User: The target is the Alba-like domain-containing protein, a DNA/RNA-binding protein from Dictyostelia.
Target sequence: MKMSNTNNNSADVTVINNTKKIKISSDVSKSLFYFSDLTARFLESEEFVDISGLGKAVSKVITTIDHLSSKNVVNVVKVHTGINSNVELVVRVSKGSGHSEYLKSMEERKSRNPTTNE
Starting nanobody, the first reference, with both chains numbered sequentially: QVQLVESGGGLVQAGDSLRLSCAASGRTSNSNTAGWFRQALGKEREFVAVIFGSGGSTYYTDSVKGRFTISRDNAKNTVYLQMNSLKPEDTAVYYCARNPFLPEDGSQIDEVKFYWGQGTQVTVSS

Computed backbone of the complex, before any changes:
Amino acid sequence: MKMSNTNNNSADVTVINNTKKIKISSDVSKSLFYFSDLTARFLESEEFVDISGLGKAVSKVITTIDHLSSKNVVNVVKVHTGINSNVELVVRVSKGSGHSEYLKSMEERKSRNPTTNE
Amino acid sequence: QVQLVESGGGLVQAGDSLRLSCAASGRTSNSNTAGWFRQALGKEREFVAVIFGSGGSTYYTDSVKGRFTISRDNAKNTVYLQMNSLKPEDTAVYYCARNPFLPEDGSQIDEVKFYWGQGTQVTVSS
Repeated sequence: MKMSNTNNNSADVTVINNTKKIKISSDVSKSLFYFSDLTARFLESEEFVDISGLGKAVSKVITTIDHLSSKNVVNVVKVHTGINSNVELVVRVSKGSGHSEYLKSMEERKSRNPTTNE
Repeated sequence: QVQLVESGGGLVQAGDSLRLSCAASGRTSNSNTAGWFRQALGKEREFVAVIFGSGGSTYYTDSVKGRFTISRDNAKNTVYLQMNSLKPEDTAVYYCARNPFLPEDGSQIDEVKFYWGQGTQVTVSS
């Protein structure tokens, strides 16, 4: 199957060792909801998702994880620095008990505001 | 606004212990996630430890695991970093960071910004 390039998350996402990795960049101004929703979407089909950030983006990683954890959307599996880079933070997450409720809320929000994911 | 005041830094010898404190003034939210970062001379700021608000889970960078402990005292609105078995490579300015208020309904998430302290110097001589 050909991958579609219409999905904005493909520019923020890579696959490393068969694990999806969402890269948060300080140069890209995207909301907390964008990264939180993307994480929840991938956890529908992935056992683990990695979320990473470099330098100034590390604060966004921690805040995204805190938001998701506060709603039990994810369980934090591991927090570590990147290989050969102390300025990269990588957080591995898995599906939490609140994940399905979060997805329902997300789909309801998209129904009311259909311009959000363009 | 939240203001963060760090204390507890100083000059010590290798093998010594220090305890850093980070007291917050002003309103805090139920999300009391806090972290410690450090910046050595000529290097970029790096992650040291985090304590997440929900559940109080803690995580550390590999070079400090087993030696440093992050904790908090919610009654004092204060976060601590207990640093044991200090090494010269731990020499740095240590910064406390706290998450902003996060609206519980998600209605006002226009900008995500940590609050940072001014830093406290830790110097470990050999």
Structures and binding changes alike come from a structure prediction model's own scoring; nothing here was measured in a lab. Take F52I first, in CDR2. Assess whether it damages binding to the target.

Expert: It isn't predicted to; binding is stable, and the reference stays. Phe52 lies against the target's Ile65 and Asp66, while Ile52 keeps only Ile65. Both side chains are greasy, which probably explains why the swap is tolerated despite the lost ring.

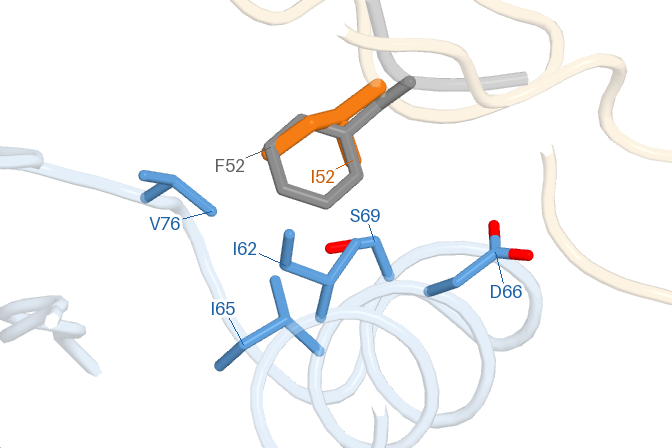
Close-up of F52I, with the old side chain in gray, the new one in orange and target residues, including Ile65 and Asp66, in blue. The close-ups each come from a single predicted structure, whose polar contacts are dashed; the text goes by what most predictions agree on, which may be fewer bonds.

User: Next, a CDR3 pair: V112I with F114M. After both mutations, how well does this binder bind?

Expert: Probably about as well as before, so the reference is unchanged. Val112 rests on the target's Thr63, and Ile112 touches Ser59 and Thr63 only lightly. Phe114 sits on Ser59 and Ile62, and Met114 covers the same two residues. Methionine is also long and nonpolar, which may be why it can stand in for phenylalanine here.

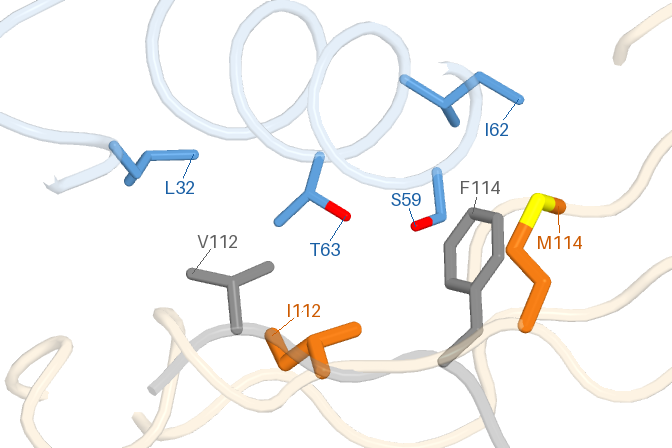
Close-up of V112I and F114M near the target's Ser59, Ile62 and Thr63.

User: Now S31T in CDR1 together with F52S in CDR2. Hypothetically, would the pair make this binder worse at binding the target or better?

Expert: Worse, and by a wide margin, according to the model. The reference stays. Ser31 hydrogen-bonds to the target's Asp66 and Phe52 packs against Ile65 and Asp66, but the candidate has no placement the model trusts, so its contacts can't be read. Serine is small and polar, so losing the greasy bulk at 52 is a plausible cause, though the pair doesn't separate the two mutations.

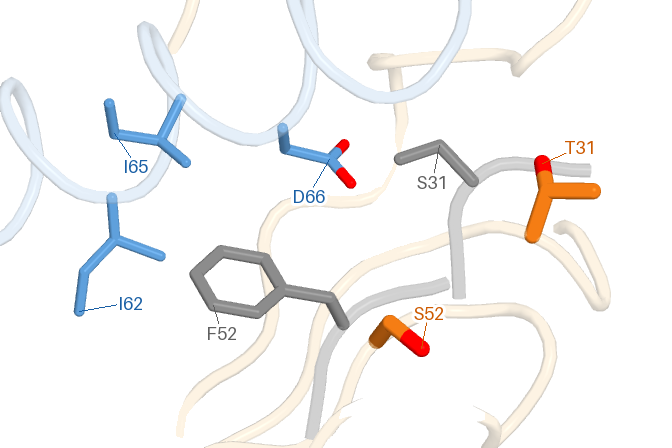
Close-up of S31T and F52S, with the candidate laid onto the reference pose, near the target's Ile62, Ile65 and Asp66.

User: My supervisor wants N99W checked, in CDR3. Is that candidate a better binder than the reference?

Expert: No, they're predicted to be on par, and the reference stays. Asn99 hydrogen-bonds to the target's Asp66. Trp99 gives that up and lies on Ser59 and Ile62 instead, and the whole pose shifts: Glu44 and Glu46 leave Val87 and Asn86, and Ile109 leaves Leu32. The large aromatic ring probably gains about as much greasy contact as the mutation costs elsewhere.

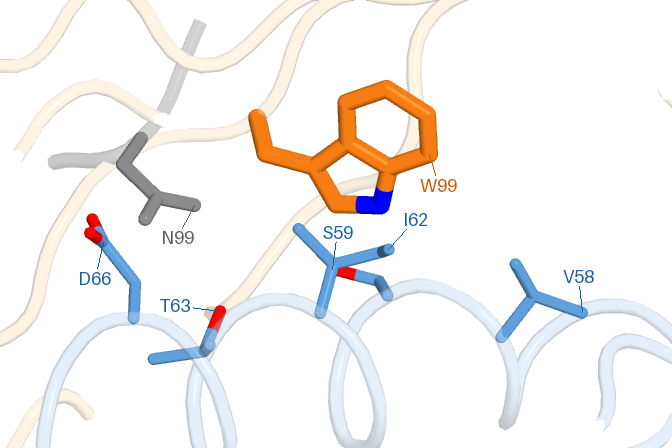
Close-up of N99W near the target's Ser59, Ile62 and Asp66.

User: Then G55T in CDR2 with Q108Y in CDR3. Neither Gly55 nor Gln108 has a steady contact with the target. Is the pair likely to hurt the interaction?

Expert: No, it should actually help; the predicted gain is plain, and this candidate becomes the reference. Thr55 now packs on the target's Ser69, while Tyr108 still has no steady contact. Nearby, the Ser54 side chain hydrogen-bonds to the backbone of Asp66, Phe47 forms a backbone hydrogen bond to Thr81, and Glu46 moves from Asn86 to Thr81. Glu44 loses Val87. Threonine's extra size may explain the Ser69 contact, but the gain belongs to the pair.

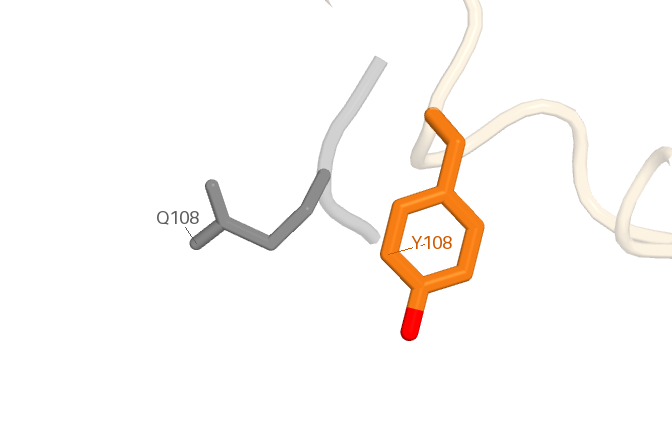
Close-up of Q108Y, with the old binder laid onto the new pose and no target residue near enough to draw.

User: F101Y, also in CDR3. Assess whether it damages binding to the target.

Expert: It doesn't, by the prediction; binding is stable and the reference stays. Phe101 has no steady contact with the target, and neither does Tyr101. The mutation adds one hydroxyl to a ring that seems to sit away from the interface, so little would be expected to change.

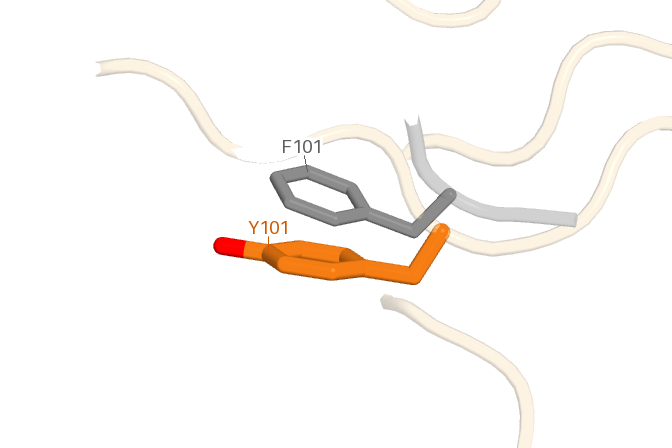
Close-up of F101Y, with no target residue near enough to draw.

User: G53P in CDR2 and G106I in CDR3, together. After these, how well does this binder bind?

Expert: Probably about as well as before, and the reference stays. Both new side chains find contacts: Pro53 packs on the target's Asp66 and Ile106 on Phe33, where the glycines only grazed them. But Thr33 and Ser54 both lose their hydrogen bonds to Asp66, and Phe37 loses Val58. The added greasy contact is probably offset by the lost polar ones.

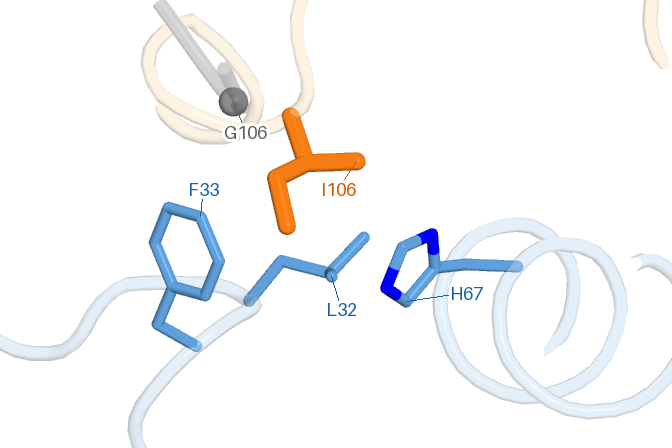
Close-up of G106I near the target's Leu32 and Phe33.

User: F114I, alone this time. Hypothetically, would it make this binder worse at binding the target or better?

Expert: Worse, the model says, by a plain margin, so the reference stays. Phe114 packs on the target's Ser59 and Ile62; Ile114 keeps Ser59 but loses Ile62. Isoleucine is greasy too, but shorter, and probably can't fill the same space.

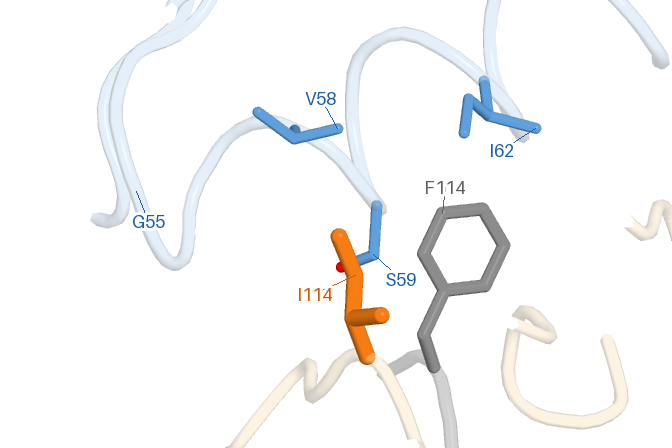
Close-up of F114I near the target's Ser59 and Ile62.

User: Another one for my supervisor: T33S in CDR1. Is that candidate a better binder than the reference?

Expert: Yes, it's the better binder by prediction, plainly so, and it becomes the reference. Thr33 packs on the target's Ile62 and hydrogen-bonds to Asp66. Ser33 drops the first contact and keeps the second. Phe37 gains Val87, while Phe114 loses Ile62. Serine keeps the hydroxyl in a smaller side chain, which may suit this spot, although the contacts alone don't account for the gain.

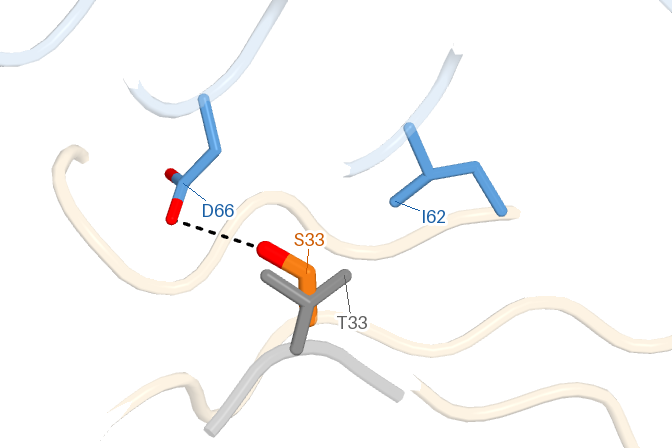
Close-up of T33S near the target's Ile62 and Asp66.

User: Back to position 99, with N99G. Is it likely to hurt the interaction with the target?

Expert: No, the interaction probably stays the same, and so does the reference. Asn99 only brushes Ile62 and Thr63 in this pose, and Gly99 touches nothing steadily. Ser54 loses its hydrogen bond to the backbone of Asp66, and Tyr108 loses its packing on the target's Ser31 and Leu32. Since Asn99 had so little contact here, removing its side chain probably costs little; why the other losses don't show is unclear.

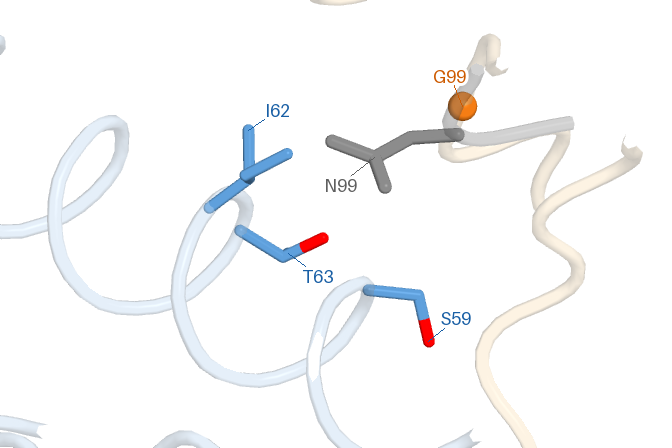
Close-up of N99G near the target's Ser59, Ile62 and Thr63.

User: F52L in CDR2 with F114M in CDR3. Assess whether the pair damages binding to the target.

Expert: It doesn't; binding is predicted to improve, plainly, and this is the new reference. Phe52 touches the target's Ile62, Ile65, Asp66 and Val76, and Leu52 keeps Ile65 and Asp66. Phe114 sits on Lys56 and Ser59, Met114 on Val58 and Ser59. The binder's Asp62 also gains a salt bridge with the target's Lys78, a pairing of opposite charges that may help offset the lost packing. The two mutations can't be credited separately.

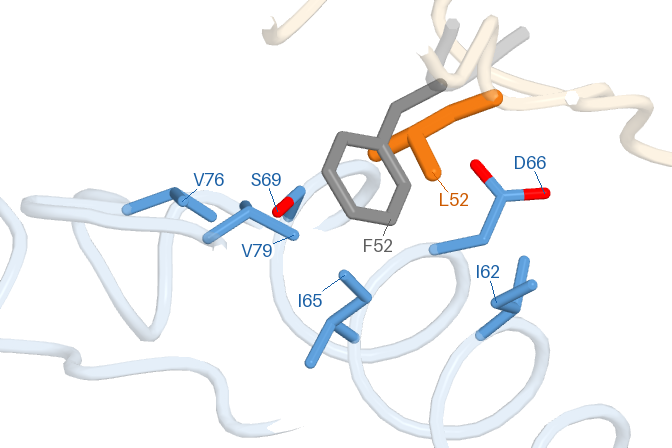
Close-up of F52L near the target's Ile65, Asp66 and Val76.

User: Y59Q in CDR2 plus N99H in CDR3. After both, how well does this binder bind?

Expert: Probably much less well than before, so the reference stays. Tyr59 packs on the target's Val76 and Val79. Gln59 reaches Val79 and His80 and hydrogen-bonds to the backbone of Val79. Asn99 hydrogen-bonds to Thr63, whereas His99 packs on Thr63 and Asp66. The binder also settles in a different pose. Glutamine lacks tyrosine's aromatic ring, a likely loss beside two valines, but the pair leaves the blame shared.

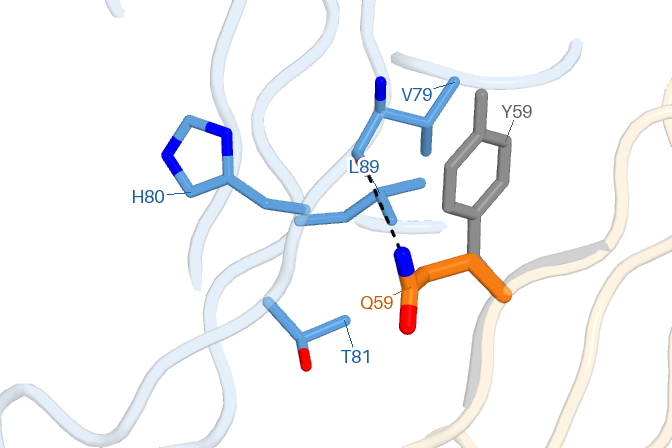
Close-up of Y59Q, with the old binder laid onto the new pose, near the target's Val79 and His80.

User: N30G in CDR1 and L102R in CDR3. Hypothetically, would they make this binder worse at binding the target or better?

Expert: Neither better nor worse, by the prediction; the reference stays. Position 30 has no steady contact before or after. Leu102 only skims the target's Thr63 and Asp66, and Arg102 holds neither. With so little contact at stake, a small effect is unsurprising.

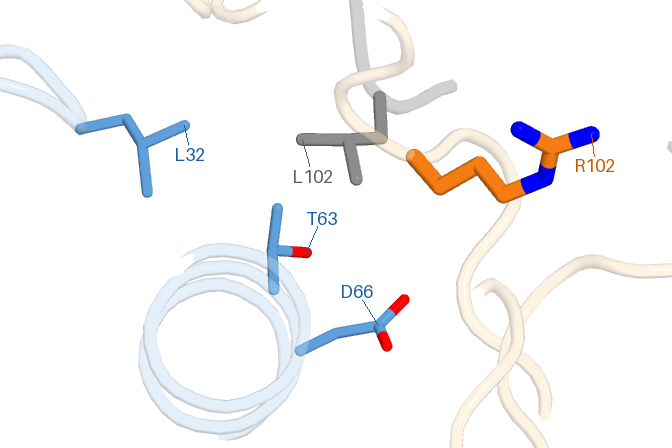
Close-up of L102R near the target's Leu32, Thr63 and Asp66.

User: My supervisor also asks about I109G, in CDR3. Is it a better binder than the reference?

Expert: Yes, the model has it as the better binder, by a plain margin, and it becomes the reference. Neither Ile109 nor Gly109 has a steady contact with the target. The changes are nearby: the Asn99 side chain hydrogen-bonds to the backbone of Ser59 and packs on Ile62, and Gly106 forms a backbone-to-backbone hydrogen bond with Leu32. Removing a bulky side chain may let the loop settle closer, though that is only an inference.

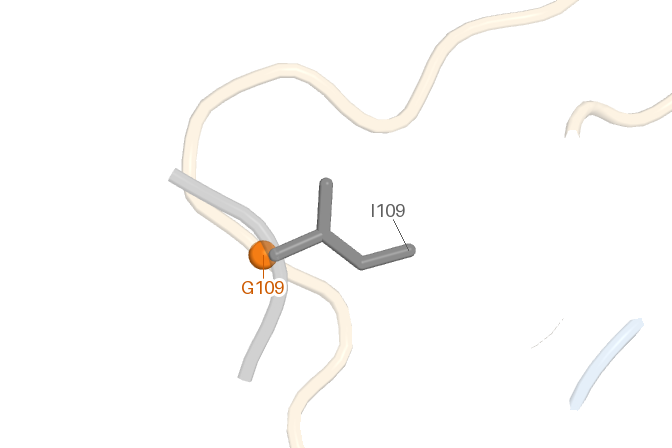
Close-up of I109G, with no target residue near enough to draw.

User: S33M in CDR1 with L52Y in CDR2. Is the pair likely to hurt the interaction with the target?

Expert: Yes, it likely hurts it, and badly; the reference stays. Ser33 hydrogen-bonds to the target's Asp66 and Leu52 packs on Ile65 and Asp66, but the model finds no placement it trusts for the candidate. Methionine can't replace serine's hydroxyl beside an acidic residue, which may contribute, as may the bulkier Tyr52.

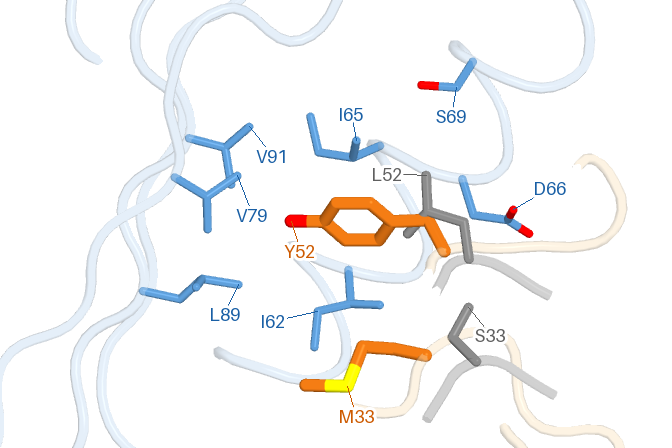
Close-up of S33M and L52Y near the target's Ile65 and Asp66.

User: Which design comes out best overall?

Expert: The I109G candidate, which also carries G55T, Q108Y, T33S, F52L and F114M. It is predicted to be far better than the starting nanobody, with a confident interface.
Best design: QVQLVESGGGLVQAGDSLRLSCAASGRTSNSNSAGWFRQALGKEREFVAVILGSTGSTYYTDSVKGRFTISRDNAKNTVYLQMNSLKPEDTAVYYCARNPFLPEDGSYGDEVKMYWGQGTQVTVSS

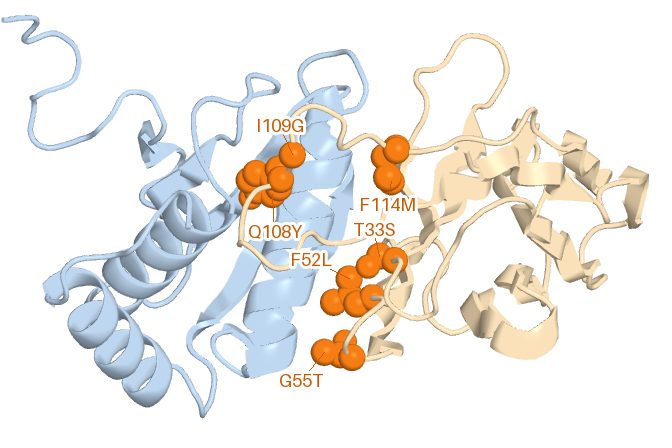
The whole final complex, with the target in pale blue, the binder in pale orange and the side chains that differ from the start as orange spheres.

User: So what does this target want from a binder?

Expert: The predictions favor greasy side chains over its nonpolar patches and small polar ones around Asp66. At 114, a long or broad nonpolar side chain suits Ser59 and Ile62: phenylalanine and methionine both serve, while isoleucine alone does worse. At 52, phenylalanine, isoleucine and leucine are all accepted beside Ile65; serine and tyrosine appear only in pairs that fail badly, so they are best avoided, with some doubt.

Near Asp66, serine at 33 beats threonine, and Ser54 adds further hydrogen bonds. Methionine at 33 is a risk, though it was tried only alongside Tyr52. An acid at 62 suits Lys78. Tyr59 and Phe47 cover the strand residues around Val79, and Tyr59 is worth keeping, although its replacement was tried only together with His99.

In CDR3, glycine is favored at 109. Tyr108 reaches Leu32, Phe35 and Thr63 in the final model, and Thr55 packs on Ser69 and Ser70, but those two arrived together and share the credit. Position 99 is forgiving: tryptophan and glycine each leave the prediction about level, so its contacts alone are a poor guide.